The target is a protein from Flavobacteriales annotated as a nuclear pore complex subunit, and the sequence used may be just one domain of it. Its binding site is largely helical, with acidic residues toward one end, a hydrophobic patch in the middle and basic residues toward the other end.

Target sequence: MQKLFIQGSKITPEISGDPESGQIQIIGRSIPENATGFYKPLLDWINSYKKEPNSKTQLSFHLDYLNSISQKIIYDILEQMVEVNSKSELIVLWKYDEDDEEILDEGKVFKSRFDLDFQLVEVPDN

Starting design, a 66-residue minibinder: QKRRRRRRRRERSAETILRLIALLLQIYIDEYRKRNPDEDVNDEEIFSKLLPEALEEYFEIVRLNQ

Folding the sequences together gives this model.
């Protein structure tokens, strides 16, 4: 299974997935003009990955803004990752910058909807 | 002396509150339609049933971590 890399932009996050390390990262800002099209490669990659996941998987988010469509797609991503959790260890990290209550609240909503090891992680602002 | 970030960025905006309530409502609507696939569903009826639940869940989530 191949590594995934999608370069970020001003309006789309950087996405990486490494099946050998079990590291999946989504970093930046998510206001894509075509959210379904932008995220399709990640959802396809996860659909393959979840069939034989790494023994330990870490899914991390570090976003500074999400539009409504992106929020729903992240919910769908987390639904797919429940299957990974049934097969091996999964930790979800929801990173938020210091004093960003809006991103923190979004993380609280996702955390409340899933029975996963979902950690809200404050990143200090320098 | 290090200056603090602006206080306004720590407050919840109405936009964020509404987006999260809308997210919960969309999830509820999707679950309802899965459960009732053949029902000829009036959107106003679905919203009137499910919006109060989405509002309640949002505020429960916020209160759990205050």
């Amino acid at each position: 299974m191949q590594k995934l890399f999608i370069q970020g932009s001003k309006i789309t996050p950087e996405i990486s997935g490494d099946p050998e390390s079990g590291q999946i990262q989504i970093i930046g800002r998510s206001i894509p003009e075509n959210a379904t099209g932008f995220y399709k490669p990640l959802l396809d990659w996860i659909n393959s990955y979840k069939k034989e996941p790494n023994s330990k998987t870490q899914l991390s988010f570090h976003l500074d803004y999400l539009n409504s469509i992106s929020q729903k797609i992240i919910y769908d991503i987390l639904e797919q990752m429940v299957e990974v959790n049934s097969k091996s260890e999964l930790i979800v990290l929801w990173k938020y910058d210091e004093d960003d209550e809006e991103i923190l609240d979004e993380g609280k909503v996702f955390k409340s909807r899933f029975d996963l090891d979902f950690q809200l992680v404050e990143v200090p602002d320098n | 002396q290090k200056r603090r970030r602006r206080r306004r960025r720590r407050e919840r905006s109405a936009e964020t509150i509404l987006r999260l309530i809308a997210l919960l409502l969309q999830i509820y609507i999707d679950e309802y339609r899965k459960r009732n696939p053949d029902e000829d569903v009036n959107d106003e009826e679905i919203f009137s049933k499910l919006l109060p639940e989405a509002l309640e869940e949002y505020f429960e989530i916020v209160r759990l971590n205050q």

Initially, the binder's second helix laid Leu20, Leu23, Leu24 and Ile27 across a target surface that included Tyr75, Val109 and Phe110. Binder Arg12 and Arg19 met the target's acidic Glu101, Asp105 and Glu106, while binder Glu31 and Glu57 paired with target Arg113.

All structures and binding outcomes here are predictions, with no experimental measurements behind them. Each variant was built on the running best and compared with it.

## Variant 1: T16A

T16A was predicted to boost binding and was carried forward. In the binder's second helix, Thr16 had hydrogen-bonded to target Glu102, whereas alanine simply rested against it. A salt bridge from binder Arg5 to target Asp125 also disappeared. These losses do not explain the gain, but alanine's greater preference for helices may.

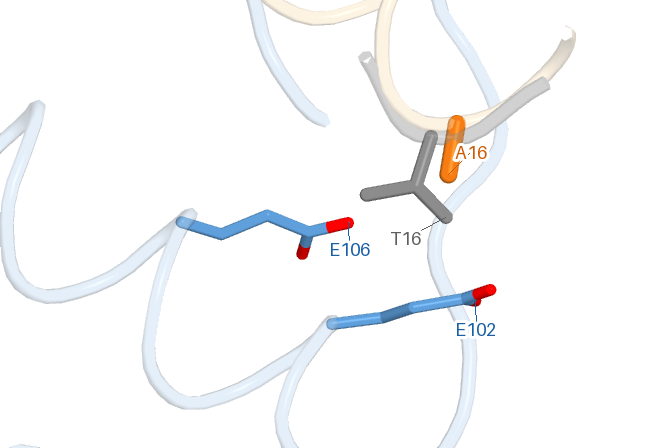
T16A beside target Glu102 and Glu106, with the old side chain in gray, the new one in orange and target residues in blue. Each close-up shows one of several predicted models, with close polar atoms joined by dashes; a bond that most other predictions lack is treated as absent in the text.

## Variant 2: R19K+L20N

R19K+L20N boosted predicted binding, and both mutations joined the running best. Binder Lys19 preserved the salt bridge to target Glu106, adding contact with target Ser68 and a hydrogen bond to the backbone of target Leu66.

Binder Asn20 still touched target Val109, but traded leucine's contacts with target Asp105 and Glu106 for a hydrogen bond to target Gln71. A polar residue may suit this edge of the hydrophobic patch, although neither mutation can be credited alone.

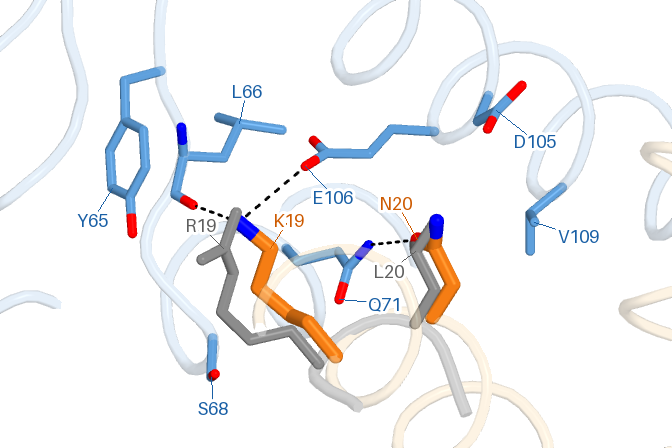
R19K+L20N among target Tyr65, Leu66, Ser68, Gln71, Asp105, Glu106 and Val109.

## Variant 3: K2N

K2N left predicted binding about the same and was not kept. Neither lysine nor asparagine made lasting contact with the target from this spot at the start of the binder's first helix.

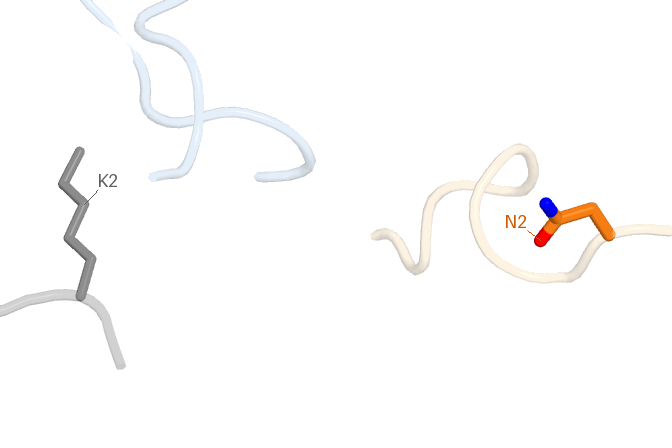
K2N, with the old binder laid onto the new pose and no target residue near enough to draw.

## Variant 4: R10E

With R10E, predicted binding hardly moved, so the running best stood. Binder Arg10, in the first helix, had shared a backbone-to-backbone hydrogen bond with target Asp99, while glutamate found no stable partner. Tolerance of a charge reversal suggests that the positive charge contributed little.

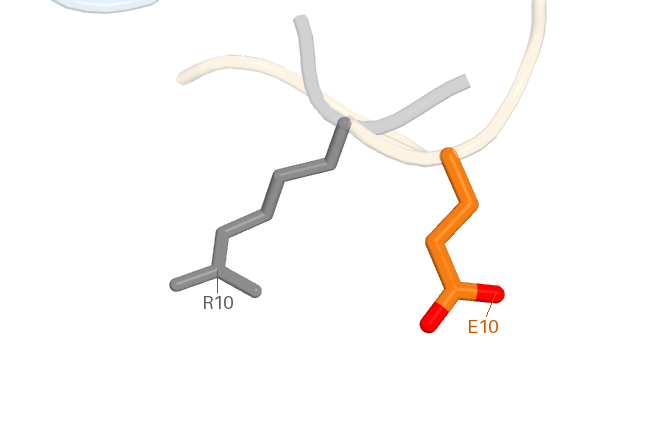
R10E, with the old binder superimposed on the new pose and no target residue within drawing range.

## Variant 5: I27W

I27W was predicted to diminish binding sharply and was discarded. Binder Ile27 had leaned on target Tyr75, and tryptophan added a hydrogen bond to it and contact with target Arg113. However, binder Leu23 parted from target Lys72, and binder Glu31 lost its salt bridge to target Arg113. The bulky ring probably disturbed its neighbours' fit.

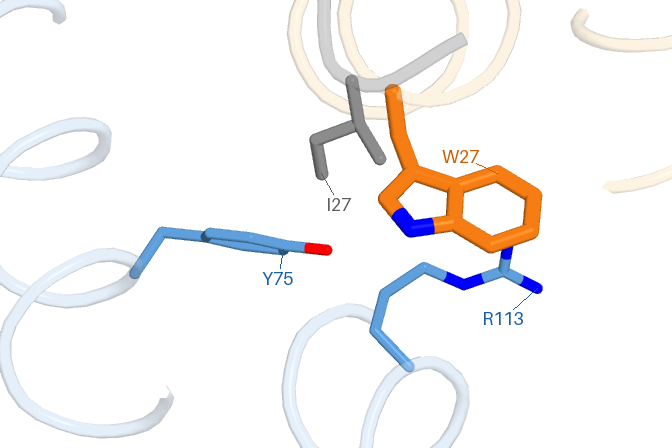
I27W beside target Tyr75 and Arg113.

## Variant 6: R12H

Predicted binding diminished with R12H, which was dropped. From a binder loop, Arg12 had formed salt bridges to target Glu101 and Asp105. Histidine touched both and hydrogen-bonded to the latter, but the bridges vanished and the binder shifted. A shorter, mostly neutral side chain seems a poorer match for this acidic pair.

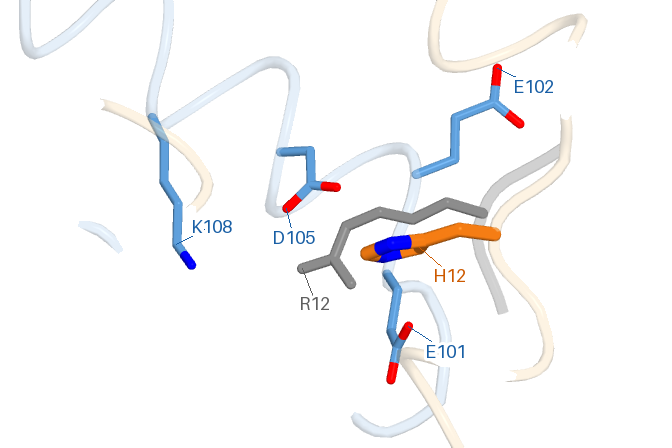
R12H near target Glu101, Glu102, Asp105 and Lys108.

## Variant 7: R12E+L24D

R12E+L24D was predicted to diminish binding greatly, and neither mutation was retained. The binder could not be placed reliably, so its new contacts are unknown. Binder Glu12 might repel target Glu101 and Asp105, and binder Asp24 would put a charge where leucine had covered target Val109. Either or both could be responsible.

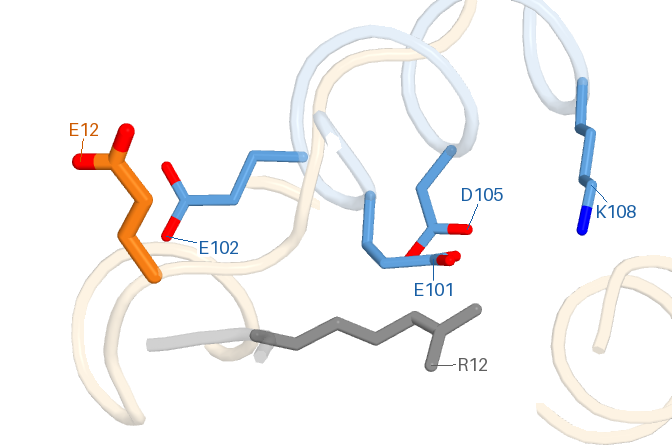
R12E laid onto the earlier design's pose, near target Glu101, Glu102, Asp105 and Lys108.

## Variant 8: R8Y

R8Y strongly diminished predicted binding and was rejected. At this position in the binder's first helix, arginine and tyrosine alike only grazed target Asp99, so the contacts do not account for the loss.

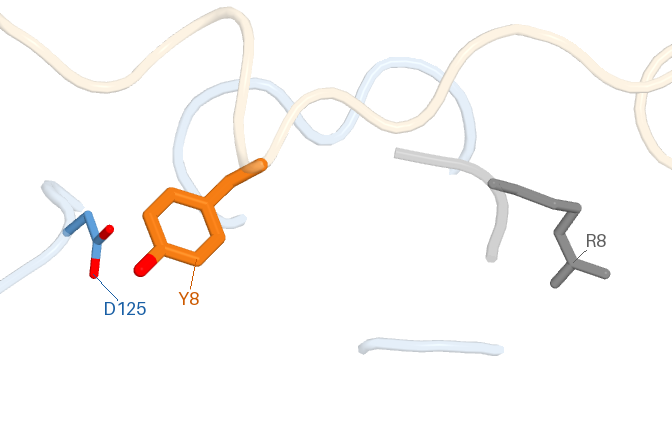
R8Y with target Asp125, the old binder laid onto the new pose.

## Variant 9: E57Y

E57Y made no appreciable difference to predicted binding and was not adopted. On the binder's third helix, tyrosine replaced the salt bridge to target Arg113 with packing against that residue and target Ser112, plus a hydrogen bond to the serine. Binder Leu24 and Ile61 lost some packing, so gains and losses may have cancelled.

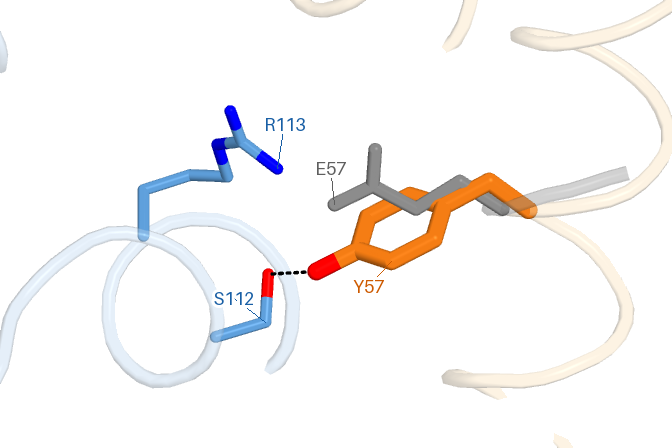
E57Y beside target Ser112 and Arg113.

## Variant 10: Y28R

Y28R was predicted to boost binding, giving a new running best. Binder Tyr28, on the second helix, had only brushed target Arg113, and its replacement put a positive charge near that same arginine, which is normally unfavorable. Elsewhere, binder Arg10 gained contact with target Asp100, and binder Leu24 lost contact with target Arg113. These changes offer no clear explanation.

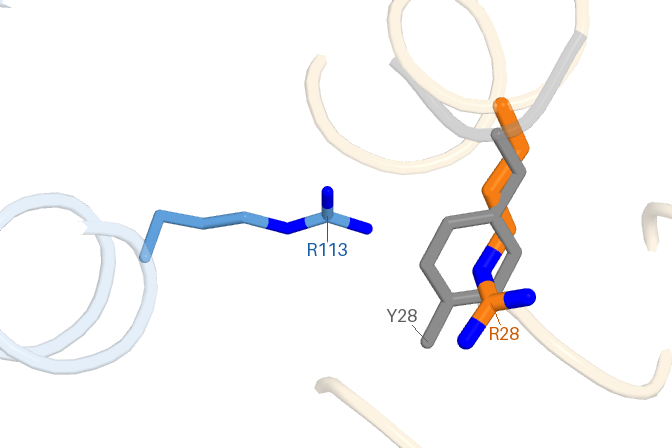
Y28R next to target Arg113.

## Variant 11: I61V

Predicted binding held level with I61V, and isoleucine stayed. Both side chains nestled against target Lys108, Val109 and Ser112 from the binder's third helix, suggesting that isoleucine's extra carbon was dispensable.

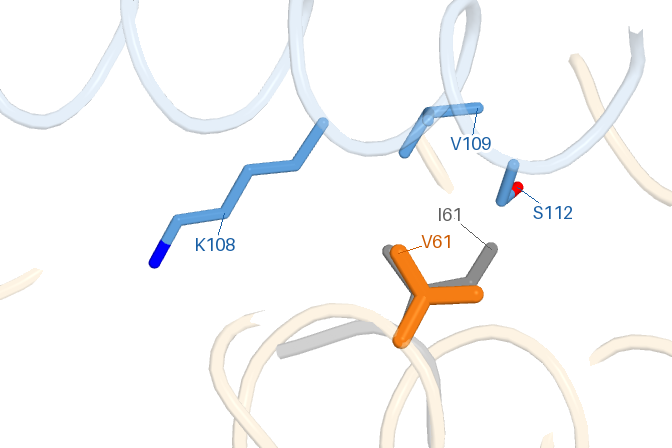
I61V against target Lys108, Val109 and Ser112.

## Variant 12: Y58R

Y58R was predicted to diminish binding and was set aside. Binder Tyr58, on the third helix, had lightly touched target Asp105 and Val109, and arginine formed a salt bridge with the aspartate. Among other shifts, binder Lys19 lost its bridge to target Glu106, and binder Asn20 its hydrogen bond to target Gln71. The new pairing apparently did not repay that disruption.

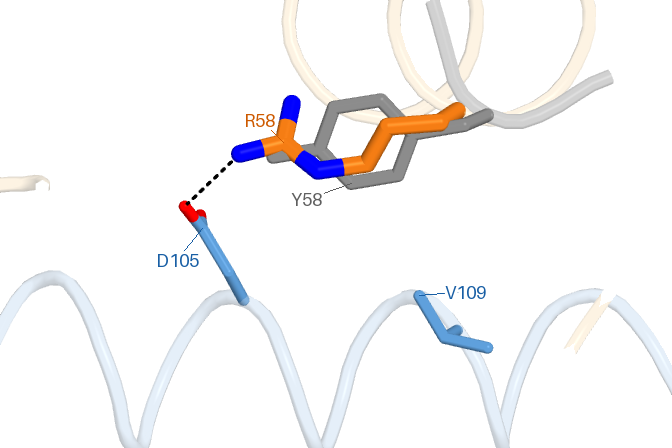
Y58R near target Asp105 and Val109.

## Variant 13: Q26I

Q26I had little effect on predicted binding and was not carried forward. On the binder's second helix, isoleucine settled against target Lys72, which glutamine had scarcely reached. Closer packing on this flexible side chain seemed to add little.

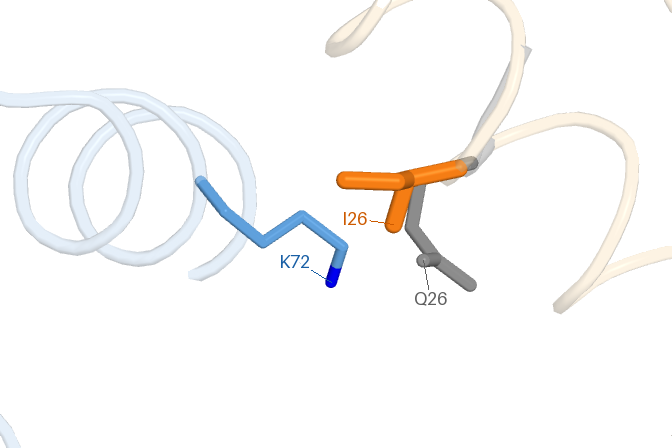
Q26I beside target Lys72.

## Variant 14: K19I

Binding was predicted to diminish steeply with K19I, so lysine remained. Binder Lys19 had engaged the target through Glu106, Ser68 and the Leu66 backbone, whereas isoleucine merely skimmed target Ser68 and Gln71. This polar niche appears to favor a long, positive side chain, as the original arginine also was.

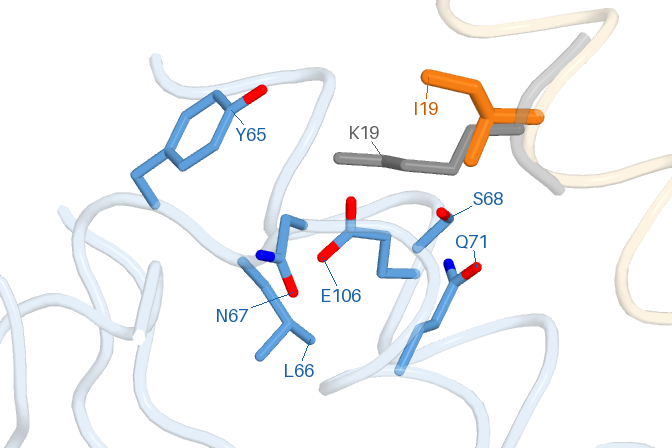
K19I among target Tyr65, Leu66, Asn67, Ser68, Gln71 and Glu106.

## Variant 15: E31K

E31K diminished predicted binding and was not kept. Binder Glu31, on the second helix, had formed a salt bridge with target Arg113, but lysine made no persistent contact. Losing that attraction is the likely cause.

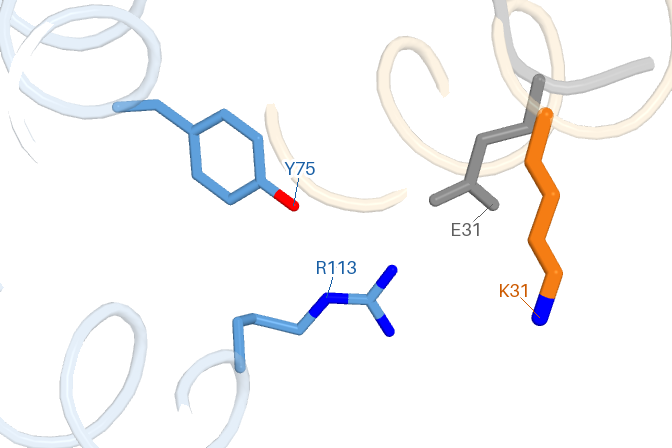
E31K near target Tyr75 and Arg113.

## Variant 16: D30N

D30N was predicted to leave binding essentially unchanged, and the running best stood. Binder Asp30 had paired with target Lys72 in the starting design but by now hardly met it. Asparagine made no sustained contact, though there was probably little left to lose.

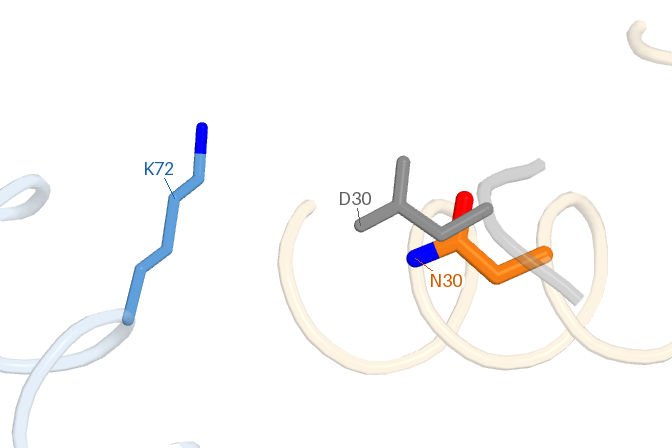
D30N near target Lys72.

## Variant 17: I27W

I27W, now in a binder carrying Arg28, was again predicted to diminish binding severely and was discarded. Both side chains contacted target Tyr75 and Arg113. With tryptophan, however, binder Asn20 lost its hydrogen bond to target Gln71, and binder Leu23 came away from target Gln71 and Lys72. The repeated disturbance supports a size limit here.

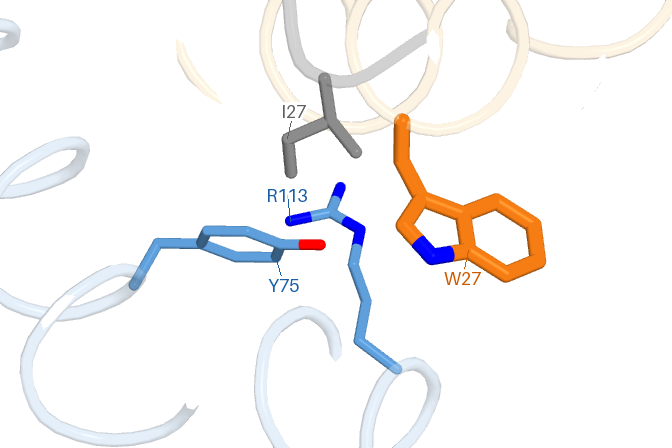
I27W with target Tyr75 and Arg113.

## Variant 18: R9Y

R9Y neither boosted nor diminished predicted binding noticeably, and was left behind. Binder Arg9, in the first helix, had no consistent target partner, and tyrosine made only glancing contact with target Asp99.

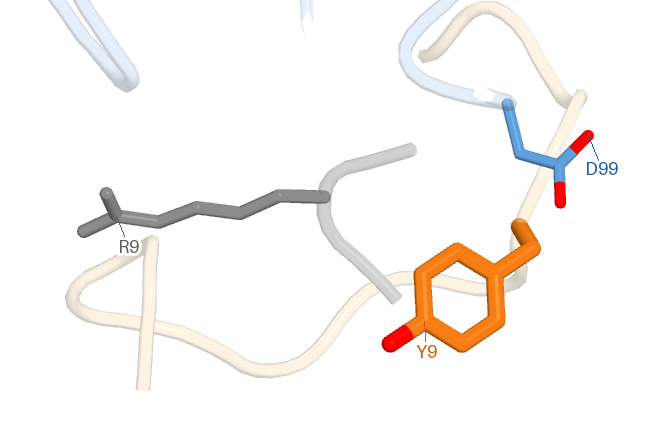
R9Y near target Asp99, with the old binder laid onto the new pose.

## Variant 19: R10G

R10G was predicted to boost binding and was kept. Binder Arg10 had by now formed a salt bridge with target Asp99, touched target Asp100 and hydrogen-bonded through its backbone to target Glu101. Glycine retained only a backbone hydrogen bond to that glutamate, while binder Arg12 moved its packing from target Asp105 to Glu101.

As R10E had suggested, the arginine side chain seemed expendable. Glycine's flexibility may have helped the adjoining loop settle.

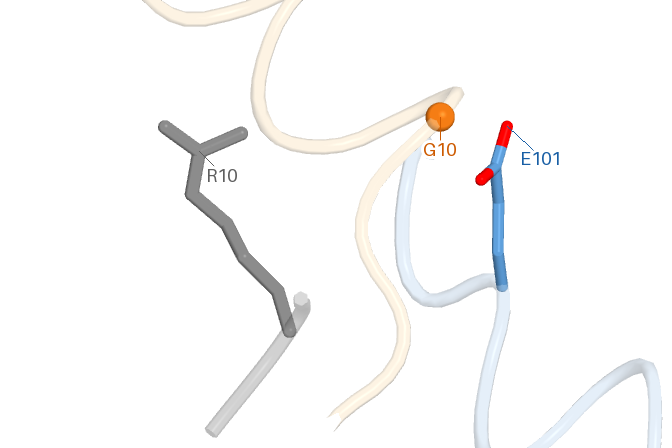
R10G beside target Glu101, with the old binder laid onto the new pose.

## The final design

The best design overall combined T16A+R19K+L20N+Y28R+R10G. It was predicted to bind far better than the starting design, with a confidently modelled interface.

Final sequence: QKRRRRRRRGERSAEAILKNIALLLQIRIDEYRKRNPDEDVNDEEIFSKLLPEALEEYFEIVRLNQ

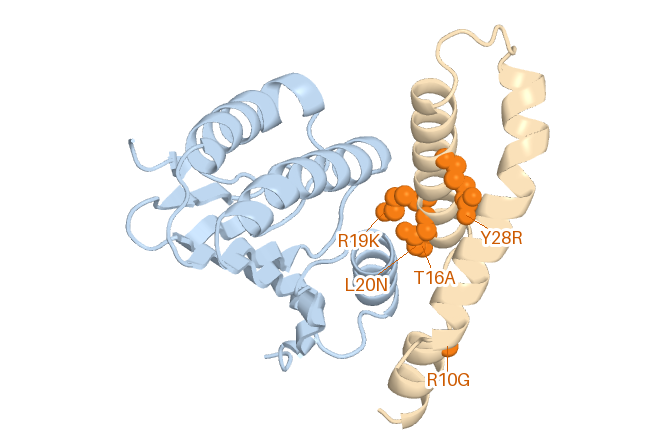
The final complex, with the target in pale blue, the binder in pale orange and side chains that differ from the start as orange spheres.

## What this target wants from a binder

The predictions favor aliphatic side chains at the centre, where binder Leu23, Leu24, Ile27 and Ile61 covered target Tyr75, Val109 and Phe110. Valine served about equally well at binder position 61.

At the acidic end, they favor long, positive side chains: binder Arg12 for target Glu101 and Asp105, and binder Lys19 for target Glu106. Nearby, they favor the binder's small Gly10 and Ala16, and its polar Asn20, at least alongside Lys19. At the basic end, they favor binder Glu31 opposite target Arg113, whereas binder Glu57 was replaceable.

In the binder, the predictions argue against tryptophan at 27, removing the positive charge at 12 or 19, lysine at 31 and arginine at 58. They also prefer arginine to tyrosine at 8 and 28, for unclear reasons. More generally, they discourage gaining a new contact at the expense of those already made by the second helix.